Side-chain replacements in an antibody Fv against cystatin A

The target was cystatin A: MIPGGLTDAKPATPEIQEMVNKFKTQLEEETNENYEEFEAVEYKTQVVAGINYYVKVRVGEDRYIHMKIFKPLPGQNQDLVLSGYQIDKSKNDELIGFQ

The starting Fv, with its heavy chain (HC) and light chain (LC) each numbered sequentially, was: VH: EVQLVESGGGLVQPGGSLRLSCAASGFLFDKAYMNWVRQAPGKGLEWVGEIRPKADGYTTHYAESVKGRFTISRDDSKNSLYLQMNSLKTEDTAVYYCARISRFIAVHRDGPPPSIPWGQGTTVTVSS VL: DIVMTQTPLSLSVTPGQPASISCKSSQSLLYYNGSNALNWVLQKPGQSPQRLIYEASRRDSGVPDRFSGSGSGTDFTLKISRVEAEDVGVYYCMQIRGDITFGQGTKLEIK

In silico complex, binder last:
């Protein structure tokens, strides 16, 4: 568990939305739910051997998912990896690190 | 409840064709990675191929032993998976299973991944 | 394709004794996130296969705690601490890193 080393929360950008969209179908299969709403609202980053993106995604009325997405260093396999997720989050639940 | 039911097996001569079907229920079929796996009599499991969901372009991949002869398709409106087998060989004799096999890998998750349902299988016999 | 090599191919075990099955892959199954793309599957006599272990070491729902998986990268082990009669069947390791491949299977029988 590594709390700390995360940036302050930033509003999601179109690039962050595009990032989470790449994993929407996989997450729907995993949680057995169709997400009619899937809006990235904010994110934090953490530098590792690459970058971890922790993204807060709105999926309904006061229903949020936190996603951890890893972006590898340039010059290697550059595919993003969905490392994990937490469901049943509320609007004010802070993005914190998780393994 | 999750169910997968295969059908369409039977006896066929070498060089012949068969079409297998798999009816699915109890999960989001249209989001699932669907697979065919076979087991020859007295032998181990052999992956035949996969078809990915619509979001991944319905992309298919096949084991080398069946490339060019077998075609996997799906109809998401009917929750159905298909295997078209052409130019059958005696080596294709097996029980054919329909399987949902998740490709999702996560370090942290809120519970185990969805169970991997396998059907009961349908028997294909290729013999003169 | 990733080749999965499973040993032994056959086990005959006295009830209550441990069993251990090895699985080696020709390529690493480790993802950057620290998870391994390796499942263990059991096919009991007359039944369809069922998943026992996912991500190399995690028990599926309803799987008794006498089953444990370990290993990482290319070397994996399934252990049964005390074999029971209902454990008979064929055990397969299965990788999902690339196009899916199985080990040859290990048939477990009771002496």
């Amino acid at each position: 568990m590594i709390p700390g080393g995360l940036t302050d929360a930033k509003p999601a950008t179109p690039e962050i939305q595009e990032m989470v969209n790449k994993f929407k179908t996989q997450l729907e299969e995993e949680t057995n739910e169709n997400y009619e709403e899937f809006e990235a609202v904010e994110y934090k980053t953490q530098v590792v051997a690459g970058i971890n993106y922790y993204v807060k995604v709105r999926v309904g009325e006061d229903r949020y998912i936190h996603m951890k997405i890893f972006k590898p260093l340039p010059g290697q396999n550059q595919d993003l990896v969905l490392s994990g997720y937490q469901i049943d989050k509320s609007k004010n639940d802070e993005l914190i690190g998780f393994q | 409840e999750v169910q997968l039911v295969e059908s369409g097996g039977g006896l066929v001569q070498p060089g012949g064709s068969l079409r297998l079907s798999c009816a699915a229920s109890g999960f989001l079929f249209d989001k699932a990675y669907m697979n065919w796996v076979r087991q020859a009599p007295g032998k181990g499991l052999e992956w035949v191929g996969e078809i990915r969901p619509k979001a991944d372009g319905y992309t298919t991949h096949y084991a080398e032993s069946v490339k060019g002869r077998f075609t996997i398709s799906r109809d998401d409106s009917k929750n159905s998976l298909y295997l078209q087998m052409n130019s059958l060989k005696t080596e294709d004799t097996a029980v054919y299973y329909c399987a949902r096999i998740s490709r999702f890998i996560a370090v942290h998750r809120d519970g185990p991944p969805p169970s991997i349902p396998w059907g009961q299988g349908t028997t294909v016999t290729v013999s003169s | 394709d990733i080749v999965m090599t499973q040993t032994p191919l056959s086990l005959s075990v006295t009830p209550g004794q441990p069993a251990s099955i090895s699985c080696k892959s020709s390529q690493s199954l480790l993802y950057y996130n620290g998870s391994n793309a390796l499942n263990w599957v059991l096919q009991k006599p007359g039944q369809s296969p069922q998943r026992l272990i996912y991500e190399a070491s995690r028990r599926d729902s309803g799987v008794p705690d006498r089953f444990s998986g370990s290993g990482s990268g290319t070397d994996f082990t399934l252990k049964i601490s005390r074999v029971e009669a209902e454990d008979v069947g064929v055990y397969y390791c299965m990788q999902i890193r690339g196009d899916i491949t199985f080990g040859q299977g290990t048939k477990l029988e009771i002496k």

All structures and binding effects described here came from computational prediction, and none was measured in a laboratory.

The first variant combined HC L28I and H108Q, and it was predicted to bind worse than the starting design. Neither molecule could be placed on the target with confidence, so no contacts explained the difference. The starting design remained the reference, the best design so far and the one from which the next variant was made.

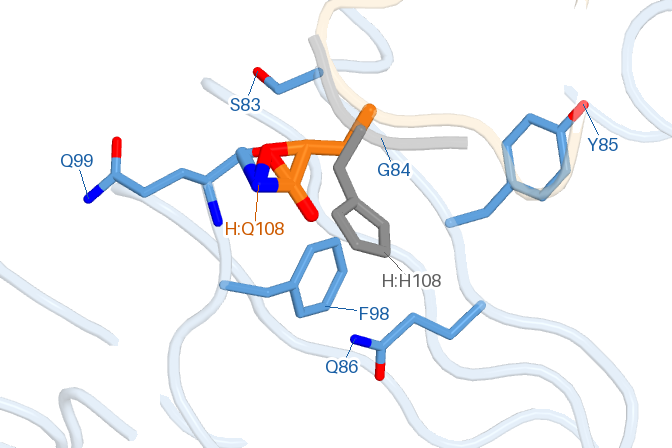
HC H108Q is shown with the old side chain in gray, the new one in orange and target residues, including Ser83, Tyr85, Gln86 and Phe98, in blue. In every panel, a dashed line is a polar contact in that particular model; only those that persist from model to model count as bonds in the text.

With HC H108F and G111I, the modelled interaction got stronger, and a defined pose emerged. In CDR-H3, HC Phe108 lay against target Gln86 and Phe98 and made backbone-to-backbone hydrogen bonds with Ser83 and Tyr85 in a target strand. HC Ile111 rested on target Thr31 and Ile87. The added hydrophobic surface plausibly held the loop where its backbone could pair with that strand, although neither replacement was tested alone. Both were carried forward.

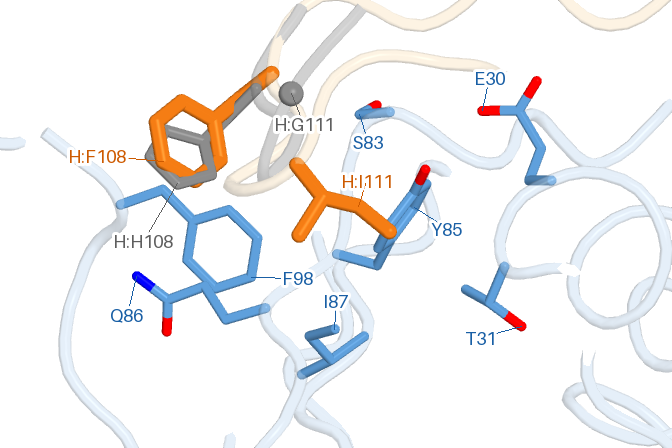
HC H108F and G111I are shown with target Thr31, Ser83, Tyr85, Gln86, Ile87 and Phe98.

Adding HC D56Y and LC R97K was expected to help. HC Asp56 in CDR-H2 had made no consistent contact, whereas the tyrosine leaned on target Thr25 and hydrogen-bonded to Gln26. A neutral ring may have suited this glutamate-rich helix better than a short acid. LC position 97 had no steady partner before or after, and HC Arg109 lost its packing against target Glu30. The new contacts pointed to the tyrosine without isolating it, and both replacements entered the reference.

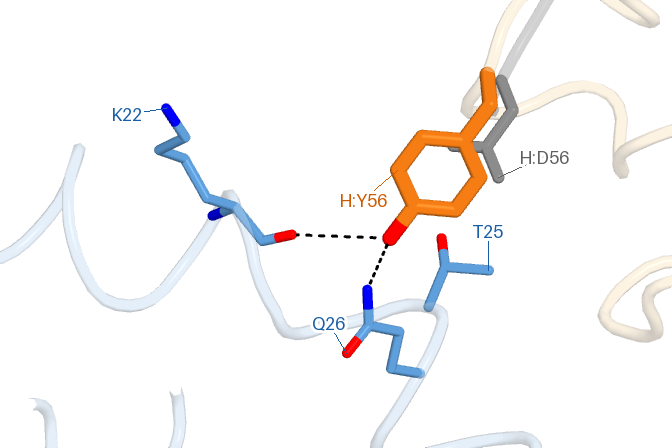
HC D56Y is shown beside target Lys22, Thr25 and Gln26.

The variant with HC K31Q and LC N33V was predicted to bind far more weakly. In the reference, HC Lys31 lay along target Thr25, Glu28 and Glu29 and formed a salt bridge with Glu28, while LC Asn33 touched target Val81. The variant had no reliable pose and was dropped. Removing a positive charge from beside the acidic helix was a likely cause, though the valine may have contributed.

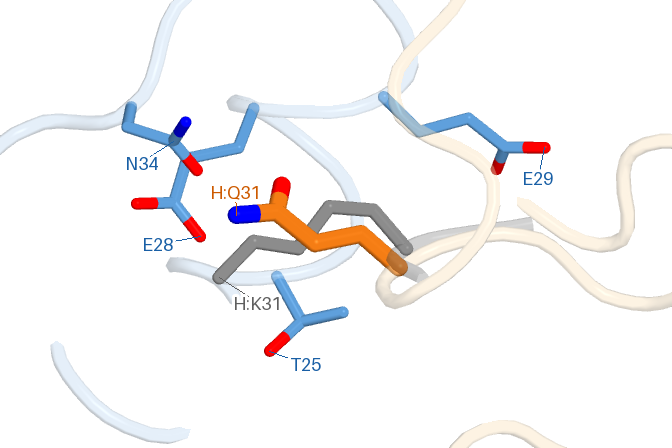
HC K31Q is overlaid on the reference pose with target Thr25, Glu28, Glu29 and Asn34.

Together, HC F27A, Y56M and F104Y and LC Y32F were expected to hurt badly. HC Phe27 had only grazed target Asn32, but HC Tyr56 had engaged the helix, HC Phe104 had sat among target Gln26, Glu30, Leu82 and Tyr85, and LC Tyr32 had met target Phe70 and Gln78. With no dependable pose afterwards, the loss could not be assigned to any one replacement, and none was kept.

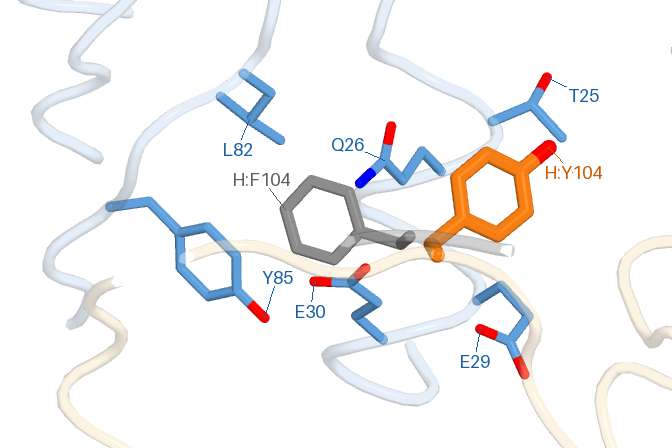
HC F104Y is shown among target Gln26, Glu30, Leu82 and Tyr85.

HC A32N with R109F made the modelled interaction much weaker. HC Ala32 had been in slight contact with target Glu29, and HC Arg109 had formed a salt bridge with target Glu30 while lying against Tyr85. Phenylalanine could not supply that charge pairing, and asparagine may have crowded the alanine's site. The variant gave no settled pose in which to check either idea, and the reference stood.

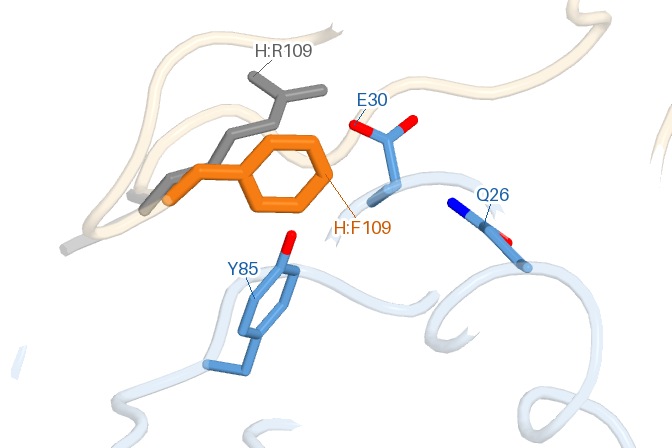
HC R109F is shown with target Gln26, Glu30 and Tyr85.

The variant carrying HC I116G and LC R58N was predicted to bind more tightly. Neither position contacted the target steadily before or after. Elsewhere, HC Ile111 gained a backbone hydrogen bond to target Tyr85, and HC Pro114 came against target Glu29. HC Leu28 lost its backbone hydrogen bond to target Asn32, HC Arg100 its salt bridge with Glu29, and HC Phe104 its contact with Tyr85. Glycine may have let CDR-H3 settle differently, but this mixed exchange did not clearly explain the gain. Both replacements were kept.

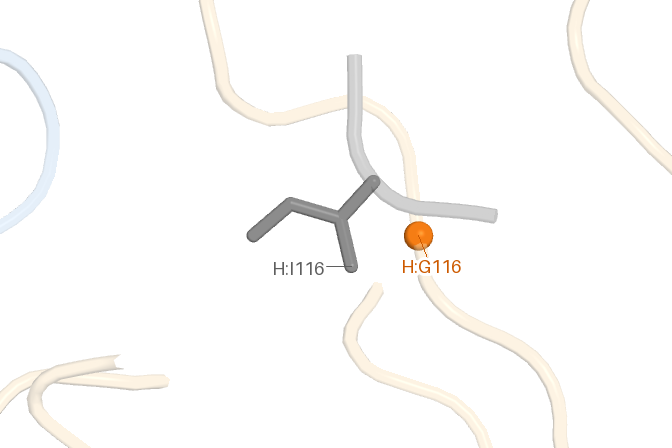
HC I116G is shown with no target residue near enough to draw.

With HC D110T and LC D99N, the Fv was expected to be a weaker binder. HC Asp110 had touched target Gln86 and Ile87 and hydrogen-bonded to the Ile87 backbone. Threonine still touched Ile87 but bonded to the backbone of target Tyr85, while neighboring HC Ile111 lost both its own bond to Tyr85 and its contact with Ile87. LC position 99 had no steady contact in either form, so the disturbed heavy-chain loop seemed the likelier cause. The variant was set aside.

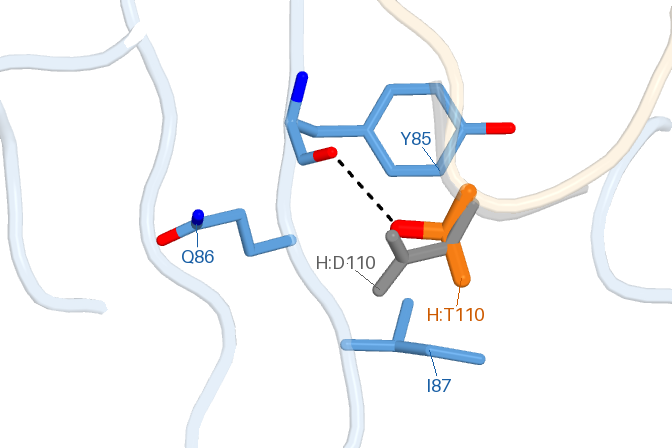
HC D110T is shown beside target Tyr85, Gln86 and Ile87.

Four CDR-H3 replacements, HC I105Y, R109I, D110L and I111N, gave a variant predicted to bind far worse. HC Ile105 had only brushed target Leu82, but HC residues 109 to 111 had supplied the salt bridge to target Glu30 and contacts from Tyr85 to Ile87. Making two charged residues hydrophobic and a hydrophobic one polar probably spoiled that match. No trustworthy pose remained, and the reference was unchanged.

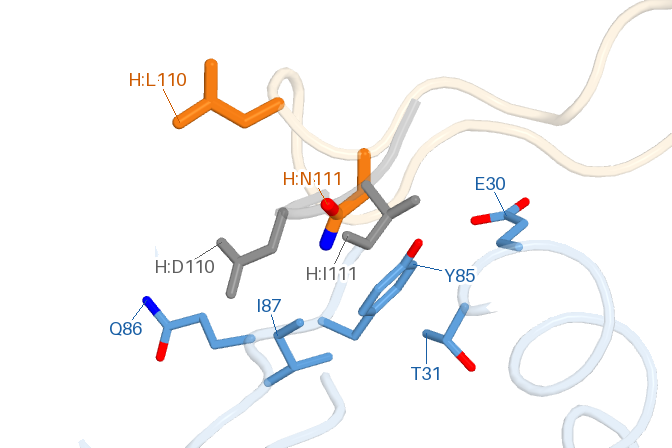
HC I111N and D110L are overlaid on the reference pose with target Glu30, Thr31, Tyr85, Gln86 and Ile87.

The pair HC K31H and I105F was expected to hurt. HC His31 kept the lysine's packing against target Thr25, Glu28 and Glu29, but hydrogen bonds to Glu28 and Asn34 took the place of the salt bridge. HC Phe105, like the isoleucine, hardly reached target Leu82. Although HC Arg100 regained its salt bridge with target Glu29, the result suggested that a mostly neutral histidine was an incomplete substitute for lysine. Neither replacement was retained.

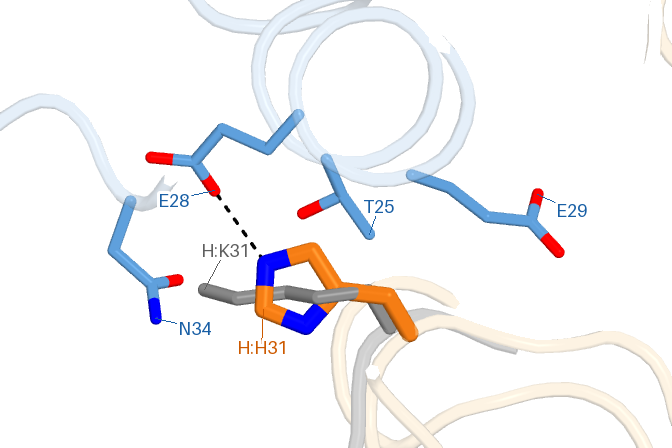
HC K31H is shown with target Thr25, Glu28, Glu29 and Asn34.

After HC F27Q and S102V, the modelled interaction got far weaker. HC Phe27 and Ser102 had made only marginal contact, with target Asn32 and Glu29 respectively, so direct contacts did not explain why the pose became uncertain. Either residue may have supported the shape of its loop. The variant was discarded.

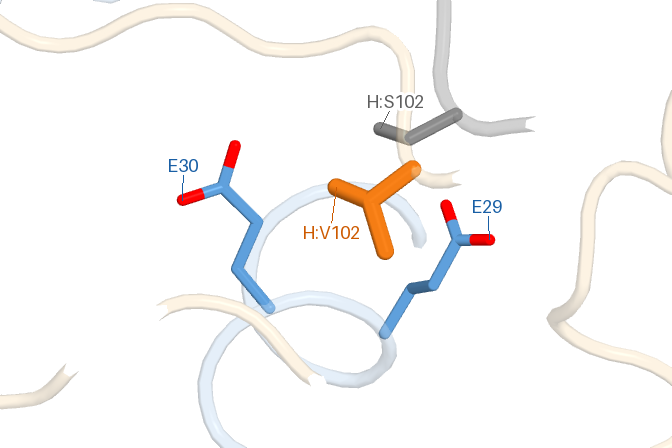
HC S102V is shown near target Glu29 and Glu30.

A variant with HC K31N, R100K, R109H and D110Y was expected to be a much weaker binder. It removed the side chains that had formed salt bridges with target Glu28 and Glu30, as well as the aspartate bonded to the target Ile87 backbone. HC Arg100 had only skimmed target Glu29. Lost charge pairing was a reasonable but unproven reason for the lack of a clear pose, and the reference was retained.

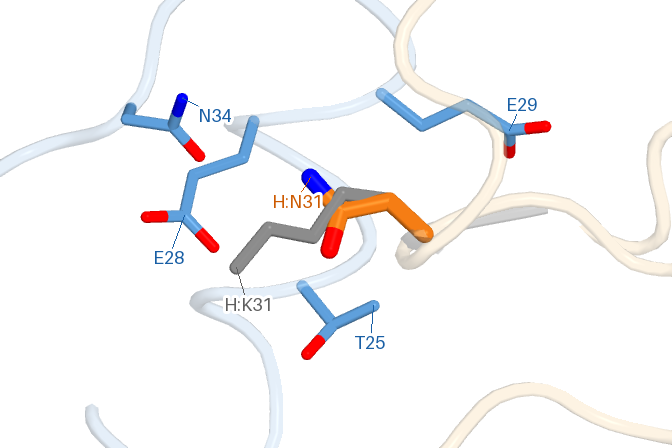
HC K31N is overlaid on the reference pose with target Thr25, Glu28, Glu29 and Asn34.

With HC L28Y and P53Y, the Fv was predicted to bind much more weakly. HC Leu28 had fitted against the target loop of Asn32, Glu33 and Asn34, and HC Pro53 had lightly touched target Thr25. The rings may have been too bulky, or CDR-H2 may have needed the rigidity of proline. The variant could not be placed reliably and went no further.

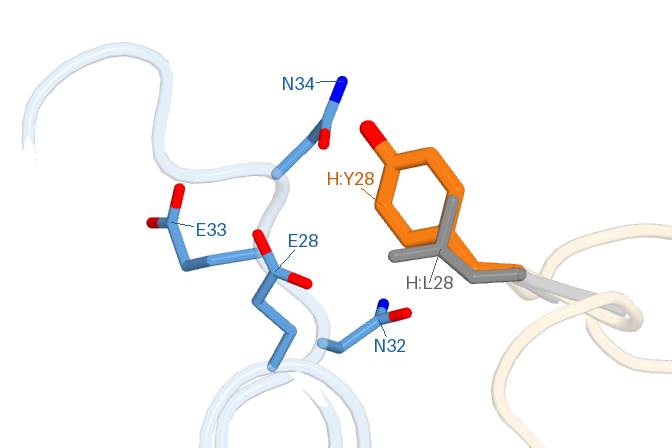
HC L28Y is shown beside target Glu28, Asn32, Glu33 and Asn34.

Combining HC Y56T, S102K and F104R with LC N33D was expected to hurt greatly. HC Tyr56 had rested on target Thr25 and bonded to the Lys22 backbone, HC Ser102 had grazed target Glu29, HC Phe104 had met target Gln26, and LC Asn33 had touched target Val81 and Ser83. No convincing pose survived, which suggested that extra positive charge near the acidic helix could not offset the other changes, including two lost rings. None was adopted.

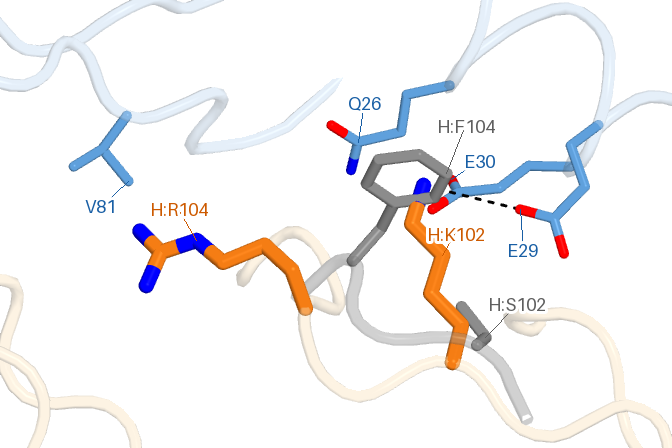
HC F104R and S102K are shown with target Gln26, Glu29, Glu30 and Val81.

The variant with HC S115K and LC N33E, A37Y and I96T was predicted to bind better. None of the new side chains held a steady target contact, and LC position 33 gave up target Val81 and Ser83. Elsewhere, HC Arg100 recovered its salt bridge with target Glu29, and HC Phe104 gained packing against target Thr25 and Glu29. HC Leu28 lost target Asn34, HC Arg109 lost target Tyr85, and HC Asp110 lost its bond to the target Ile87 backbone. The benefit seemed indirect, perhaps a closer seating on the helix, and all four replacements passed into the reference.

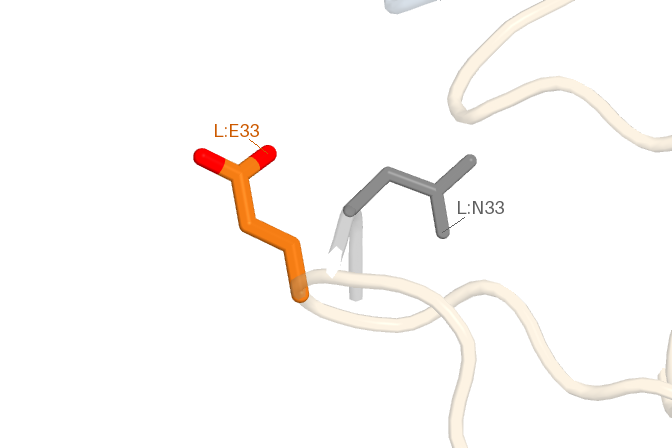
LC N33E is shown with the earlier binder overlaid on the variant's pose and no target residue near enough to draw.

HC D110N with LC Y31L made the modelled interaction weaker. HC Asp110 had by then only skimmed target Tyr85 and Gln86, whereas asparagine packed against Gln86 and Ile87 and bonded to the backbones of Tyr85 and Ile87. HC Leu28, Phe108 and Arg109 also gained contacts. However, LC Leu31 kept target Val81 without the tyrosine's hydrogen bond to the Leu82 backbone, HC Phe104 left target Thr25 and Glu29, and HC Ile105 lost its backbone bond to target Gln26. Those losses apparently outweighed the gains, and the reference stood.

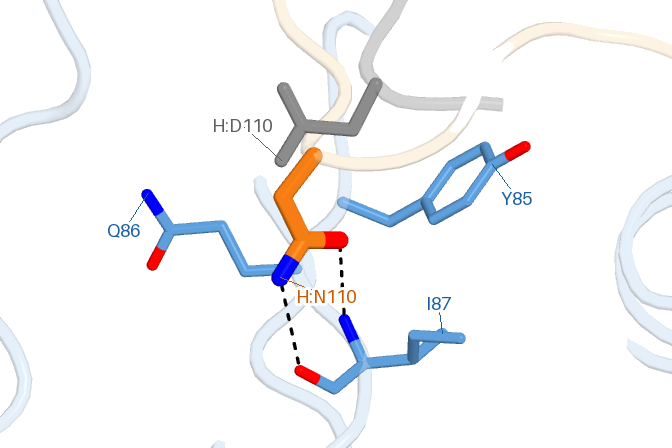
HC D110N is shown beside target Tyr85, Gln86 and Ile87.

With HC Y56R and LC Y32L, the Fv was expected to be a far weaker binder. HC Arg56 did not keep the tyrosine's contact with target Thr25, and LC Leu32 merely brushed target Val81 where tyrosine had covered both Phe70 and Val81. HC Ile105 and Val107 lost backbone hydrogen bonds to target Gln26 and Leu82 respectively, and HC Ala106 came off Leu82. New contacts from HC Arg100 to target Glu29 and from HC Asp110 to target Ile87 did not compensate. One or both rings may have braced CDR-H3 in position, and neither replacement was kept.

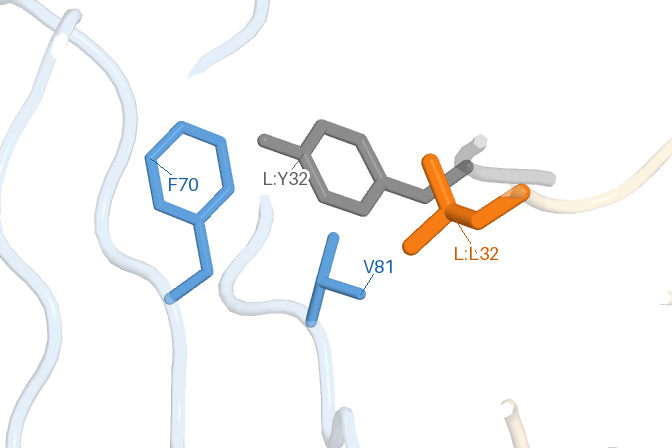
LC Y32L is shown with target Phe70 and Val81.

The best design overall carried HC D56Y, H108F, G111I, S115K and I116G with LC N33E, A37Y, R58N, I96T and R97K. It was predicted to bind far better than the start, and its interface was modelled with confidence.

Its sequence was: VH: EVQLVESGGGLVQPGGSLRLSCAASGFLFDKAYMNWVRQAPGKGLEWVGEIRPKAYGYTTHYAESVKGRFTISRDDSKNSLYLQMNSLKTEDTAVYYCARISRFIAVFRDIPPPKGPWGQGTTVTVSS VL: DIVMTQTPLSLSVTPGQPASISCKSSQSLLYYEGSNYLNWVLQKPGQSPQRLIYEASNRDSGVPDRFSGSGSGTDFTLKISRVEAEDVGVYYCMQTKGDITFGQGTKLEIK

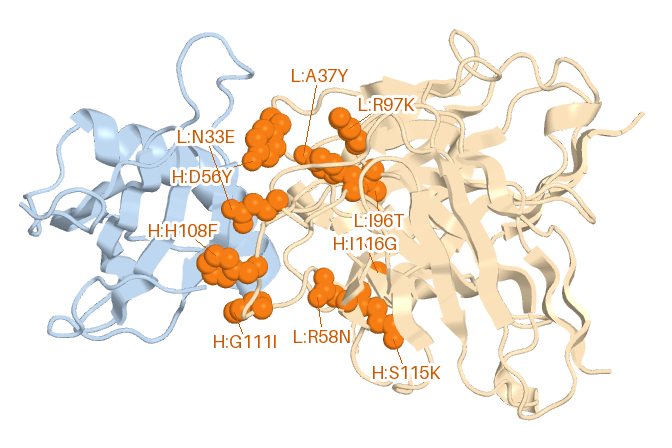
The whole final complex is shown with the target in pale blue, the binder in pale orange and the side chains that differ from the start as orange spheres.

Overall, the predictions favored a binder that engaged both the acidic helix of cystatin A and the strand from Val81 to Gln86. Along the strand, they favored backbone pairing by HC Val107 and Phe108 with target Leu82 and Ser83, an aromatic ring at HC 108 reaching target Phe98, and a hydrophobic side chain at HC 111 against target Tyr85 and Ile87. On the helix, they favored positive side chains at HC 31, 100 and 109, facing target Glu28, Glu29 and Glu30 respectively, with aromatic rings at HC 56 and 104 around target Thr25. Leucine at HC 28 against target Asn32 and Glu33, and tyrosines at LC 31 and 32 around target Val81, completed the preferred surface.

The predictions went against variants that removed the positive charge at HC 31 or 109, traded the contacting aromatics for aliphatic or charged residues, or replaced HC Phe27, Pro53, Ser102 or Asp110, however modest their contacts looked. Extra contacts on the strand were not favored when the hold on the helix loosened. Because every variant carried several replacements, each preference at a single position remained an inference.